Researcher: How does an antibody grip a site that mixes hydrophobic side chains with charges of both signs, across strands and loops? The target is a secretion system C-terminal sorting domain-containing protein from Cytophagales.

Target sequence: MTKDELVIFYNEPDEKVYVKVPAGLETHYQLSNLSGKILQEAVHEKALHDFDLSGLPEGIYFVIVNQDDVIRSKKIIRNLD

Starting Fv: VH: QVQLQESGPGLVKPSETLSLTCTVSGFSVTKYNLHWVRQAPGKGLEWLGVIKKSGRTYYNTPFTSRLTISVDTSKNQFSLKLSSVTAADTAVYYCARMDNSTLGHWGQGTLVTVSS VL: EIVLTQSPDFQSVTPKEKVTITCRASQSVEFFLHWYQQKPDQSPKLLIKHADELESGIPSRFSGSGSGTDFTLTINSLEAEDAATYYCQQSVGVPLTFGQGTKLEIK

This is the structural model for those sequences.
């Protein structure tokens, strides 16, 4: 999985983090808090996965994407105005 | 099955407050971000604002001083109030539910005419 | 505010032809660009979400493509029932915005 084929984006209007990858590749998706606790996860081959952060407290979260033992991650800062 | 239905007066006098209610079924108003969109006759779609499941609201810039969107959880409804209306506010008003950043479910729309 | 500019504003099309409608964003919307169909006296209907994902129940002759600022809605082999106005919409910026619309008529 190349950098150009992975998008991790926090979309504020719906309070979701979207992860887009090439379709047809089995991918493990995880959302964790700062302490490393896994809050949400999924495994599938779809091109798009979302994590719903509504209802979570303000703070730092990590999205972790694992495909064939190639791991990418992104820090997500959730602010509530 | 998800349904949304707008209701309210079809005629509002200038300078008064336009008030609409969206009654929903098949889901709870507390679980989704809920939007109002309008369309003046013969014109395009204009986003008015959203009430998020957290209760926070965001309004389109031209409406920040006149628009209120609120939720009534006991009736499973959300509403729009637009104060100080003019003829420019004549439009079909739609309520809509957001699903994964898309407005996937819409009401039928209700025409509101602002006229003396 | 993110401005979405559609092209063309209007097109008269023969049945079974391929139709292409474009939407250009004034700044990147990533893949948060969606397409709606609106027939006279009806509410908008979601066709394509996230640039290229066909909404459930929508005929496969509809497809979408693009990312960033340039997006395309394609109708392969137009049918008479496809006469409508089409809107693109972005959902990454607040306020949410729609394109000005593209009206398709059948010749």
């Amino acid at each position: 999985m190349t950098k150009d084929e992975l998008v991790i984006f926090y979309n504020e209007p719906d309070e979701k983090v979207y992860v887009k990858v090439p379709a047809g590749l089995e991918t493990h998706y995880q959302l964790s808090n700062l302490s490393g606790k896994i809050l949400q996860e999924a495994v599938h081959e779809k091109a798009l996965h979302d994590f719903d952060l509504s209802g979570l407290p303000e703070g730092i979260y990590f999205v972790i994407v694992n495909q064939d033992d190639v791991i990418r991650s992104k820090k997500i800062i959730r602010n509530l105005d | 099955q998800v349904q949304l239905q707008e209701s309210g007066p079809g005629l509002v006098k200038p300078s008064e407050t336009l008030s609409l209610t969206c009654t929903v079924s098949g889901f709870s108003v507390t679980k989704y971000n809920l939007h109002w969109v309008r369309q003046a006759p013969g014109k395009g779609l204009e986003w008015l604002g959203v009430i998020k499941k957290s209760g926070r609201t965001y309004y389109n810039t031209p409406f920040t001083s006149r628009l209120t969107i609120s939720v009534d959880t006991s009736k499973n409804q959300f509403s729009l109030k637009l104060s100080s209306v003019t003829a420019a506010d004549t439009a079909v008003y739609y309520c809509a539910r957001m699903d994964n950043s898309t407005l996937g479910h819409w009401g039928q729309g209700t025409l509101v005419t602002v006229s003396s | 505010e993110i401005v979405l500019t559609q092209s063309p504003d209007f097109q008269s099309v023969t049945p079974k032809e391929k139709v292409t409608i474009t939407c250009r964003a004034s700044q990147s919307v990533e893949f948060f660009l969606h397409w709606y169909q609106q027939k006279p006296d009806q509410s908008p209907k979601l066709l394509i979400k996230h640039a290229d994902e066909l909404e459930s129940g929508i005929p496969s002759r509809f497809s979408g493509s693009g990312s960033g600022t340039d997006f395309t809605l394609t109708i392969n082999s137009l049918e008479a029932e496809d006469a409508a106005t089409y809107y693109c919409q972005q959902s990454v910026g607040v306020p949410l915005t729609f394109g000005q619309g593209t009206k398709l008529e059948i010749k």

Modeller: Every structure and outcome here is computed by prediction, not measured in an assay. HC and LC mark the antibody's heavy and light chains, and numbering is sequential along each chain.

Researcher: LC F32, in CDR-L1, rests against target F9, N11 and Y18. Does LC F32E favour or disfavour binding?

Modeller: It strongly disfavours predicted binding, and the complex has no reliable pose. The likely cost is replacing a ring with a charge beside aromatic side chains.

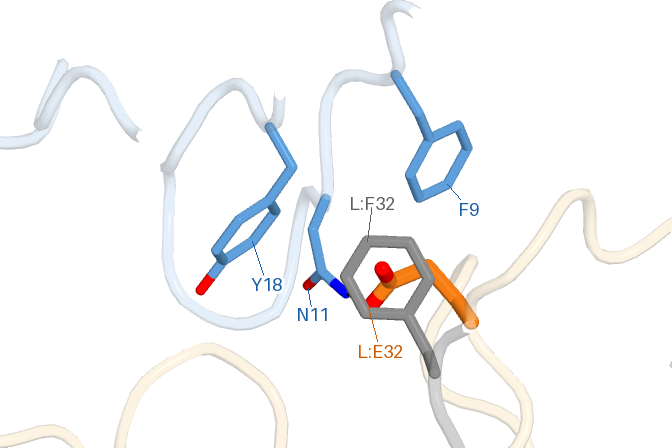
LC F32E, with the old side chain in gray, the new in orange, and target F9, N11 and Y18 in blue. These views use one predicted model apiece and draw its polar contacts as dashes; the text follows the consensus of the predictions, so the two can differ.

Researcher: HC S101, in CDR-H3, hydrogen-bonds to target N11, D14 and Y18, and its backbone also bonds to D14 and Y18. Is HC S101M likely to hurt?

Modeller: Yes, it is predicted to hurt badly. No dependable structure emerges, but methionine lacks the hydroxyl and may be too long for this polar spot.

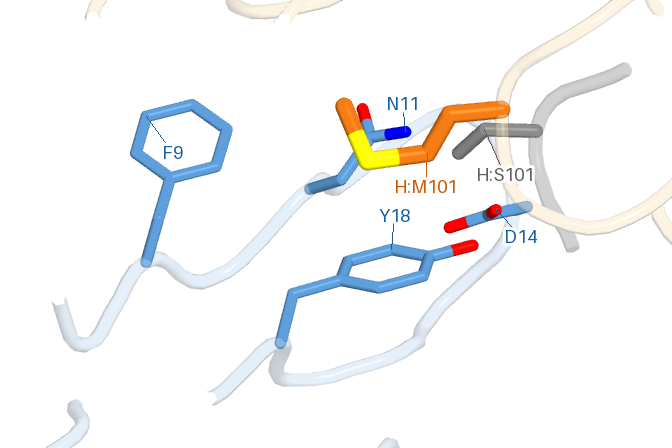
HC S101M with target F9, N11, D14 and Y18.

Researcher: LC V92, in CDR-L3, touches target F9. Does LC V92Y strengthen, weaken or preserve binding?

Modeller: Weakens it, by this prediction. The tyrosine cannot be placed with confidence, so crowding near target F9 is only a guess.

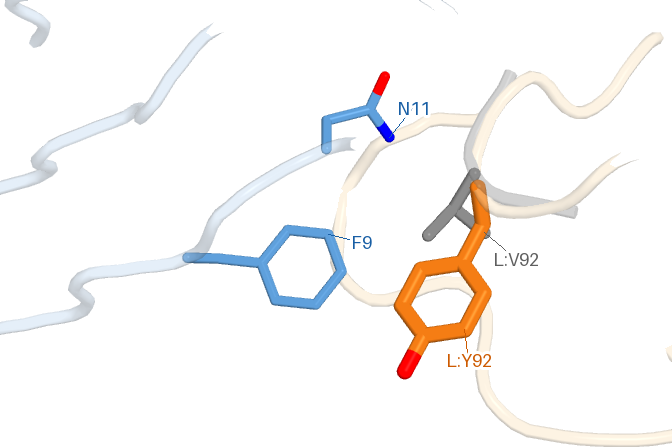
LC V92Y with target F9 and N11.

Researcher: LC F31, in CDR-L1, lies across target V7, Y18, K20 and L48. Gain, loss or no change from LC F31Q?

Modeller: A large predicted loss, with the binding mode uncertain. A flexible, polar amide probably cannot cover this broad strand surface as a ring does.

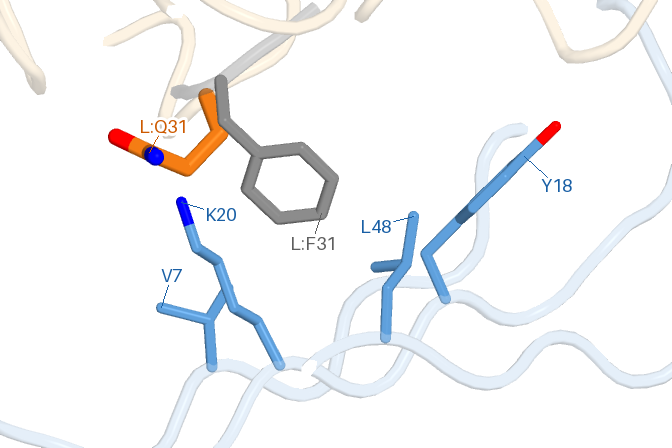
LC F31Q with target V7, Y18, K20 and L48.

Researcher: LC F32W enlarges the ring that meets target F9, N11 and Y18. Keep, cut or indifferent?

Modeller: Cut; modelled binding worsens sharply, leaving no trustworthy pose. Being aromatic is apparently insufficient here, and the ring's size or shape may matter too.

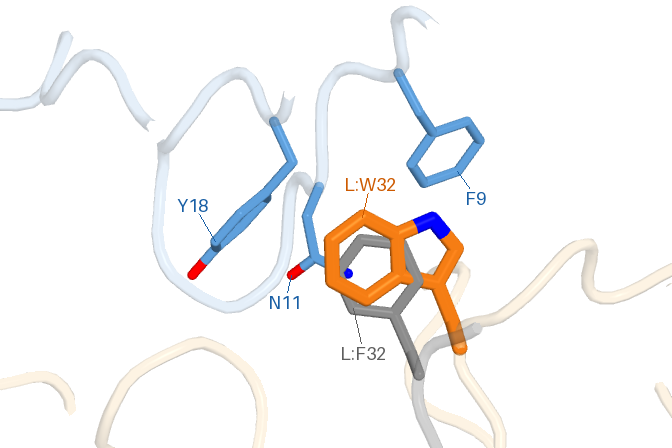
LC F32W with target F9, N11 and Y18.

Researcher: LC E30, in CDR-L1, leans on target F9. Briefly, LC E30D and binding?

Modeller: Impairs it greatly, in the prediction, and the new contacts are unresolved. Since the charge is unchanged, glutamate's extra methylene may be what reaches the target ring.

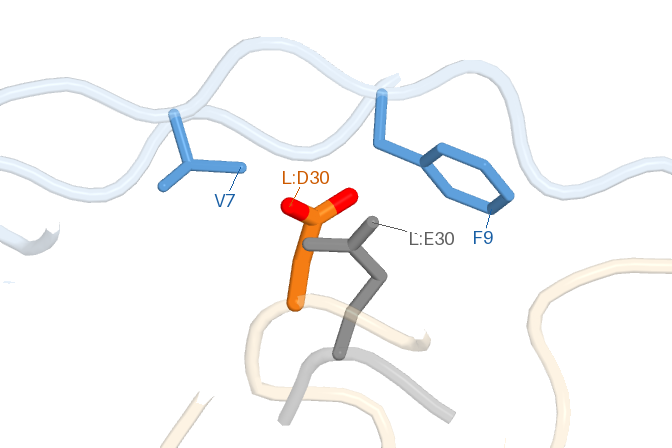
LC E30D with target V7 and F9.

Researcher: HC K52, in CDR-H2, hydrogen-bonds to the target's E12 backbone and lies against its E15. Does HC K52E favour or disfavour binding?

Modeller: It disfavours computed binding. The geometry is uncertain, but a carboxylate would lose the hydrogen-bond donor and probably repel these acidic neighbours. The starting Fv remains the working design.

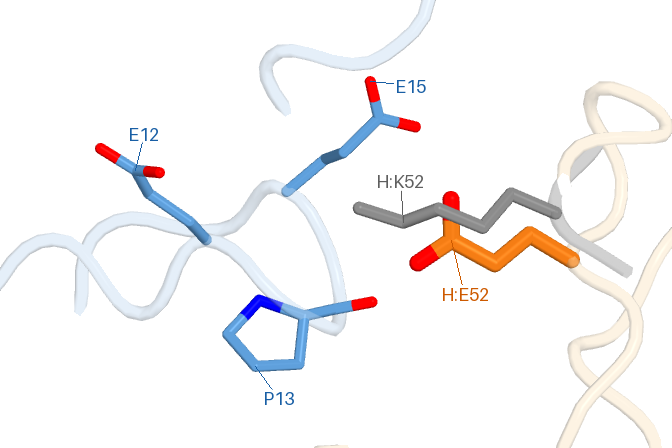
HC K52E with target E12, P13 and E15.

Researcher: HC N100, in CDR-H3, hydrogen-bonds to target K16 and meets target Y18 through packing and a backbone hydrogen bond. Is HC N100K likely to hurt?

Modeller: No, it is predicted to help. Lysine trades those contacts for a salt bridge to target D50, which seems to outweigh the nearby positive charge of target K16. The mutation enters the working design.

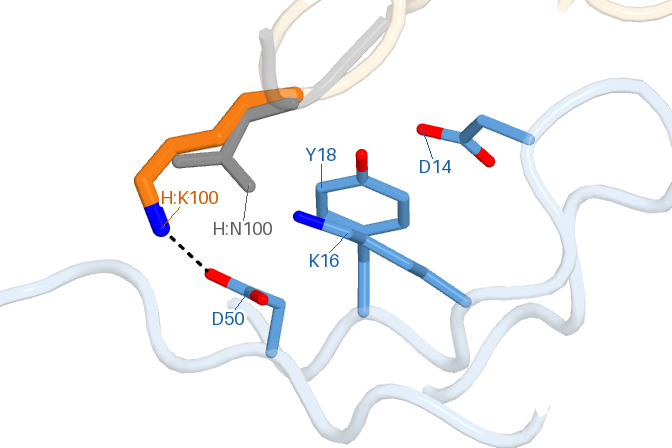
HC N100K with target D14, K16, Y18 and D50.

Researcher: On that background, LC F32Q replaces the ring against target F9, N11 and Y18 with an amide. Is binding strengthened, weakened or preserved?

Modeller: Much weakened, by this prediction. Glutamine still touches target F9 and Y18 but loses N11, while LC H50 gains contact with target Y18. With glutamate and tryptophan also faring badly, this position seems to need both phenylalanine's nonpolar character and its shape.

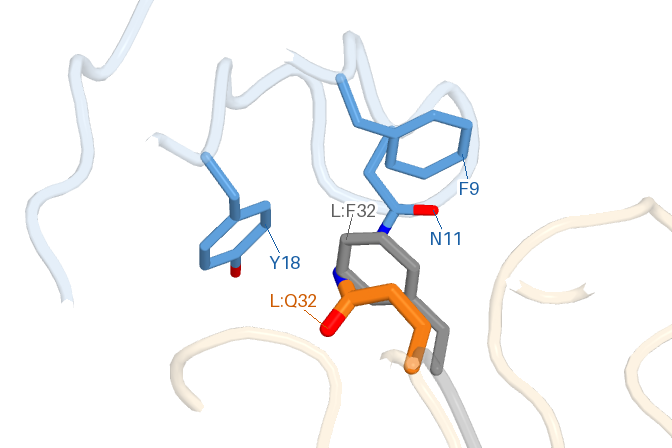
LC F32Q with target F9, N11 and Y18.

Researcher: LC H50, in CDR-L2, sits against target L48. Gain, loss or no change from LC H50W?

Modeller: Essentially no predicted change. Tryptophan meets the same leucine, so its extra surface apparently goes unused. Elsewhere, HC R56 loses a hydrogen bond to the target's D81 backbone. The working design keeps histidine.

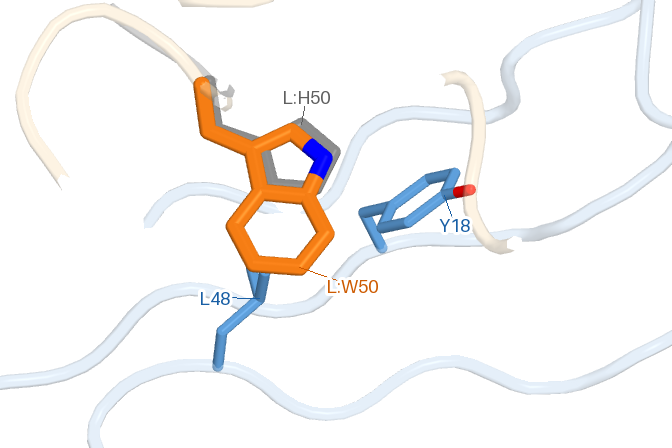
LC H50W with target Y18 and L48.

Researcher: HC N33, in CDR-H1, hydrogen-bonds to the backbone of target P13. Your call on HC N33S: keep, cut or indifferent?

Modeller: Indifferent; modelled binding is about flat, and the variant is set aside. Serine makes the same bond, which may suffice. HC M98 gains contact with target P13, while HC K52 loses its bond to target E12 and HC R56 lets go of target D81.

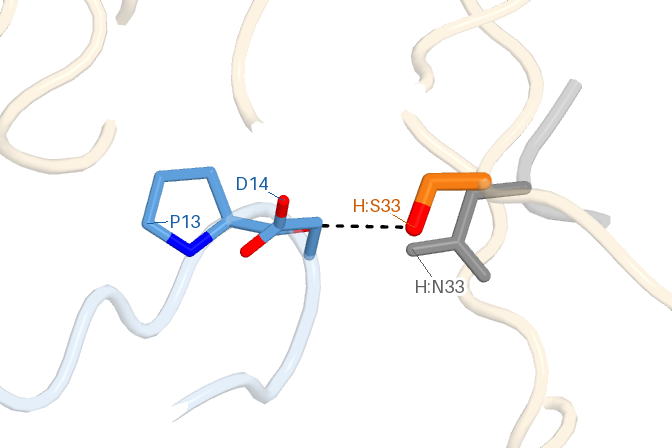
HC N33S with target P13 and D14.

Researcher: LC S91, in CDR-L3, hydrogen-bonds through its backbone to target N11. In brief, what does LC S91H do to binding?

Modeller: No appreciable effect is predicted. The backbone bond survives, histidine reaches target P13, and HC K100 settles against target Y18 and D50, away from K16. Losing the HC K52 bond to target E12 and HC R56 packing against target D81 may offset this. Serine stays.

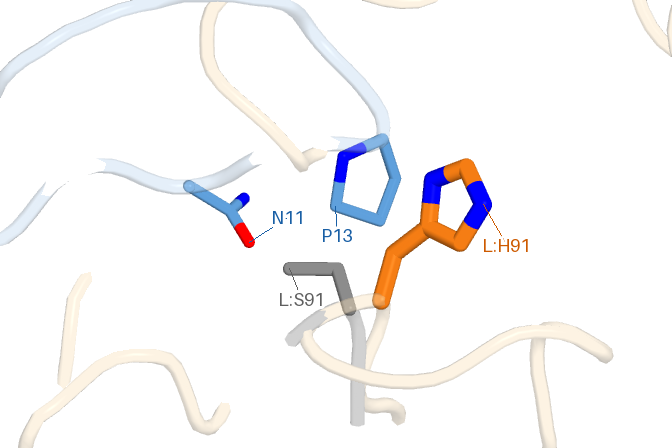
LC S91H with target N11 and P13.

Researcher: HC N33H puts a ring in place of the amide bonded to the target's P13 backbone. Does that favour or disfavour binding?

Modeller: It favours predicted binding. Histidine bonds to the backbone of target D14 instead and also packs against that residue, although HC R56 loses its contacts with target D81. That packing, which neither asparagine nor serine supplies, may be the advantage. It joins HC N100K in the working design.

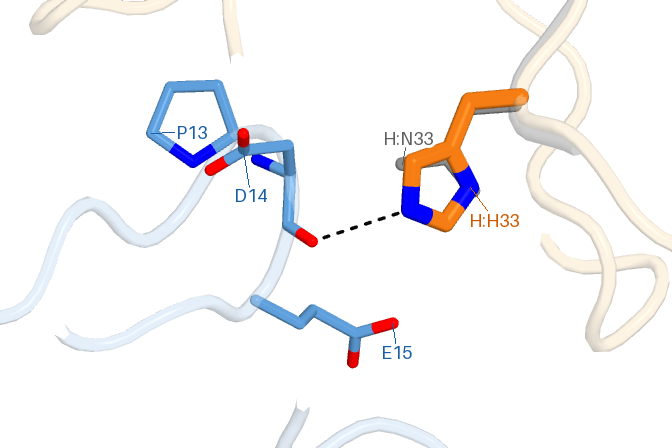
HC N33H with target P13, D14 and E15.

Researcher: LC V94, in CDR-L3, contacts target P13. Is LC V94F likely to hurt the interaction?

Modeller: No, it is expected to help. The partner is still target P13, so the contacts alone do not explain the gain, though aromatic faces often stack well on proline. The working design takes this mutation too.

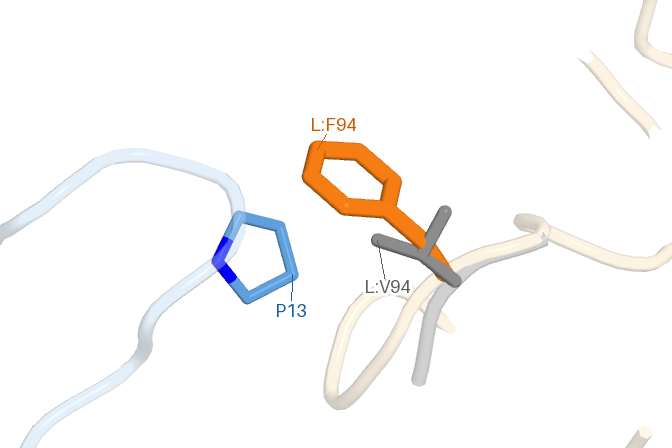
LC V94F with target P13.

Researcher: In the working design, HC S101 now bonds to target D14 and Y18 only through its backbone. Does HC S101A strengthen, weaken or preserve binding?

Modeller: Preserves it, by this prediction. Alanine keeps those bonds and nestles against both residues. The hydroxyl looks dispensable on this background, suggesting that methionine's problem is bulk. Serine is retained.

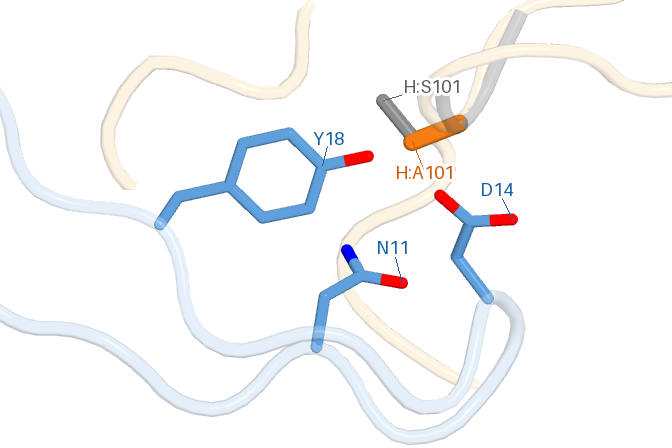
HC S101A with target N11, D14 and Y18.

Researcher: LC D52, in CDR-L2, forms a salt bridge with target K20. Gain, loss or no change from LC D52E?

Modeller: No real change in computed binding. Glutamate keeps the bridge, perhaps because the flexible lysine accommodates either length. This variant is not carried forward.

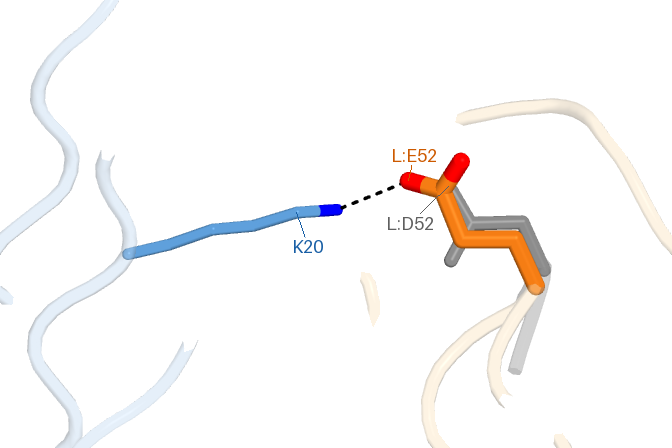
LC D52E with target K20.

Researcher: HC M98, in CDR-H3, rests on target D14. Keep, cut or indifferent for HC M98K?

Modeller: Cut; predicted binding worsens. Lysine retains the packing and adds a salt bridge to target D14 and a hydrogen bond to the target's P13 backbone, and HC K100 is no longer near target K16. However, HC H33 loses its bond and packing with target D14. That loss, plus stripping water from a new charge, may outweigh the gains.

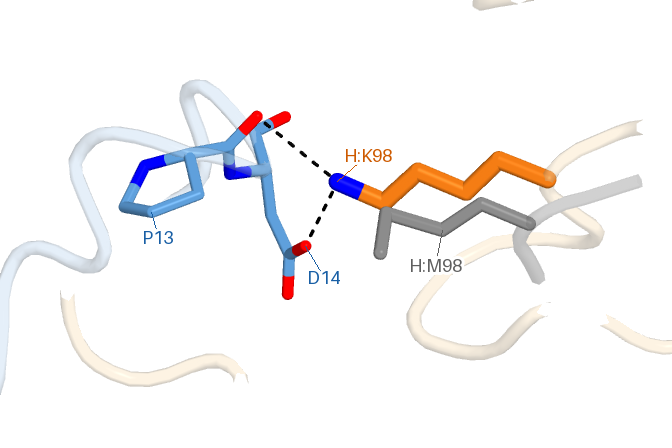
HC M98K with target P13 and D14.

Researcher: Which design is best overall?

Modeller: The one combining HC N33H, HC N100K and LC V94F. Its predicted binding is far better than the starting Fv's, and its interface is modelled with confidence.

Final Fv: VH: QVQLQESGPGLVKPSETLSLTCTVSGFSVTKYHLHWVRQAPGKGLEWLGVIKKSGRTYYNTPFTSRLTISVDTSKNQFSLKLSSVTAADTAVYYCARMDKSTLGHWGQGTLVTVSS VL: EIVLTQSPDFQSVTPKEKVTITCRASQSVEFFLHWYQQKPDQSPKLLIKHADELESGIPSRFSGSGSGTDFTLTINSLEAEDAATYYCQQSVGFPLTFGQGTKLEIK

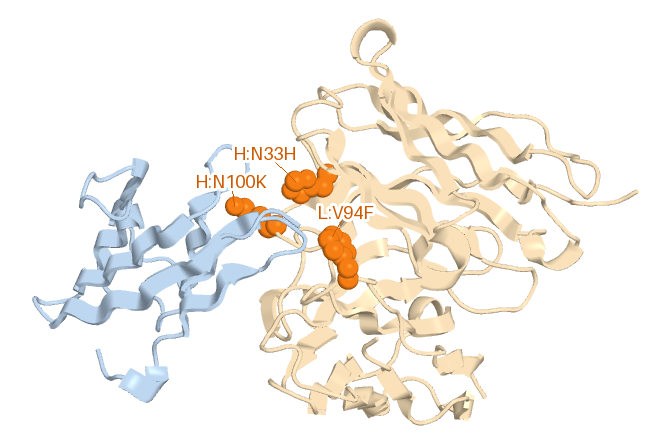
The whole final complex, with the target pale blue, the antibody pale orange, and side chains that differ from the start as orange spheres.

Researcher: What does this target want from a binder?

Modeller: On the strands, the predictions favour closely fitted packing: phenylalanine at LC 31 and LC 32 over target F9, Y18 and L48, with LC E30 and LC V92 beside target F9. At the target's P13 and D14 loop, they favour phenylalanine at LC 94, histidine at HC 33 and methionine at HC 98. HC 101 is best kept small, serine or alanine, with its backbone supplying the bonds.

They also favour lysines at HC 52 and HC 100, facing target E15 and D50. HC K53 pairs with target D52, though no variant probes it. Either acid suits LC 52, and LC 50 and LC 91 accept the larger residues tried without benefit.

The predictions argue against polar replacements for the CDR-L1 phenylalanines, extra bulk at LC 32, LC 92 or HC 101, a shorter acid at LC 30, an acid at HC 52, and lysine at HC 98, where a new salt bridge appears to cost a neighbour its contacts.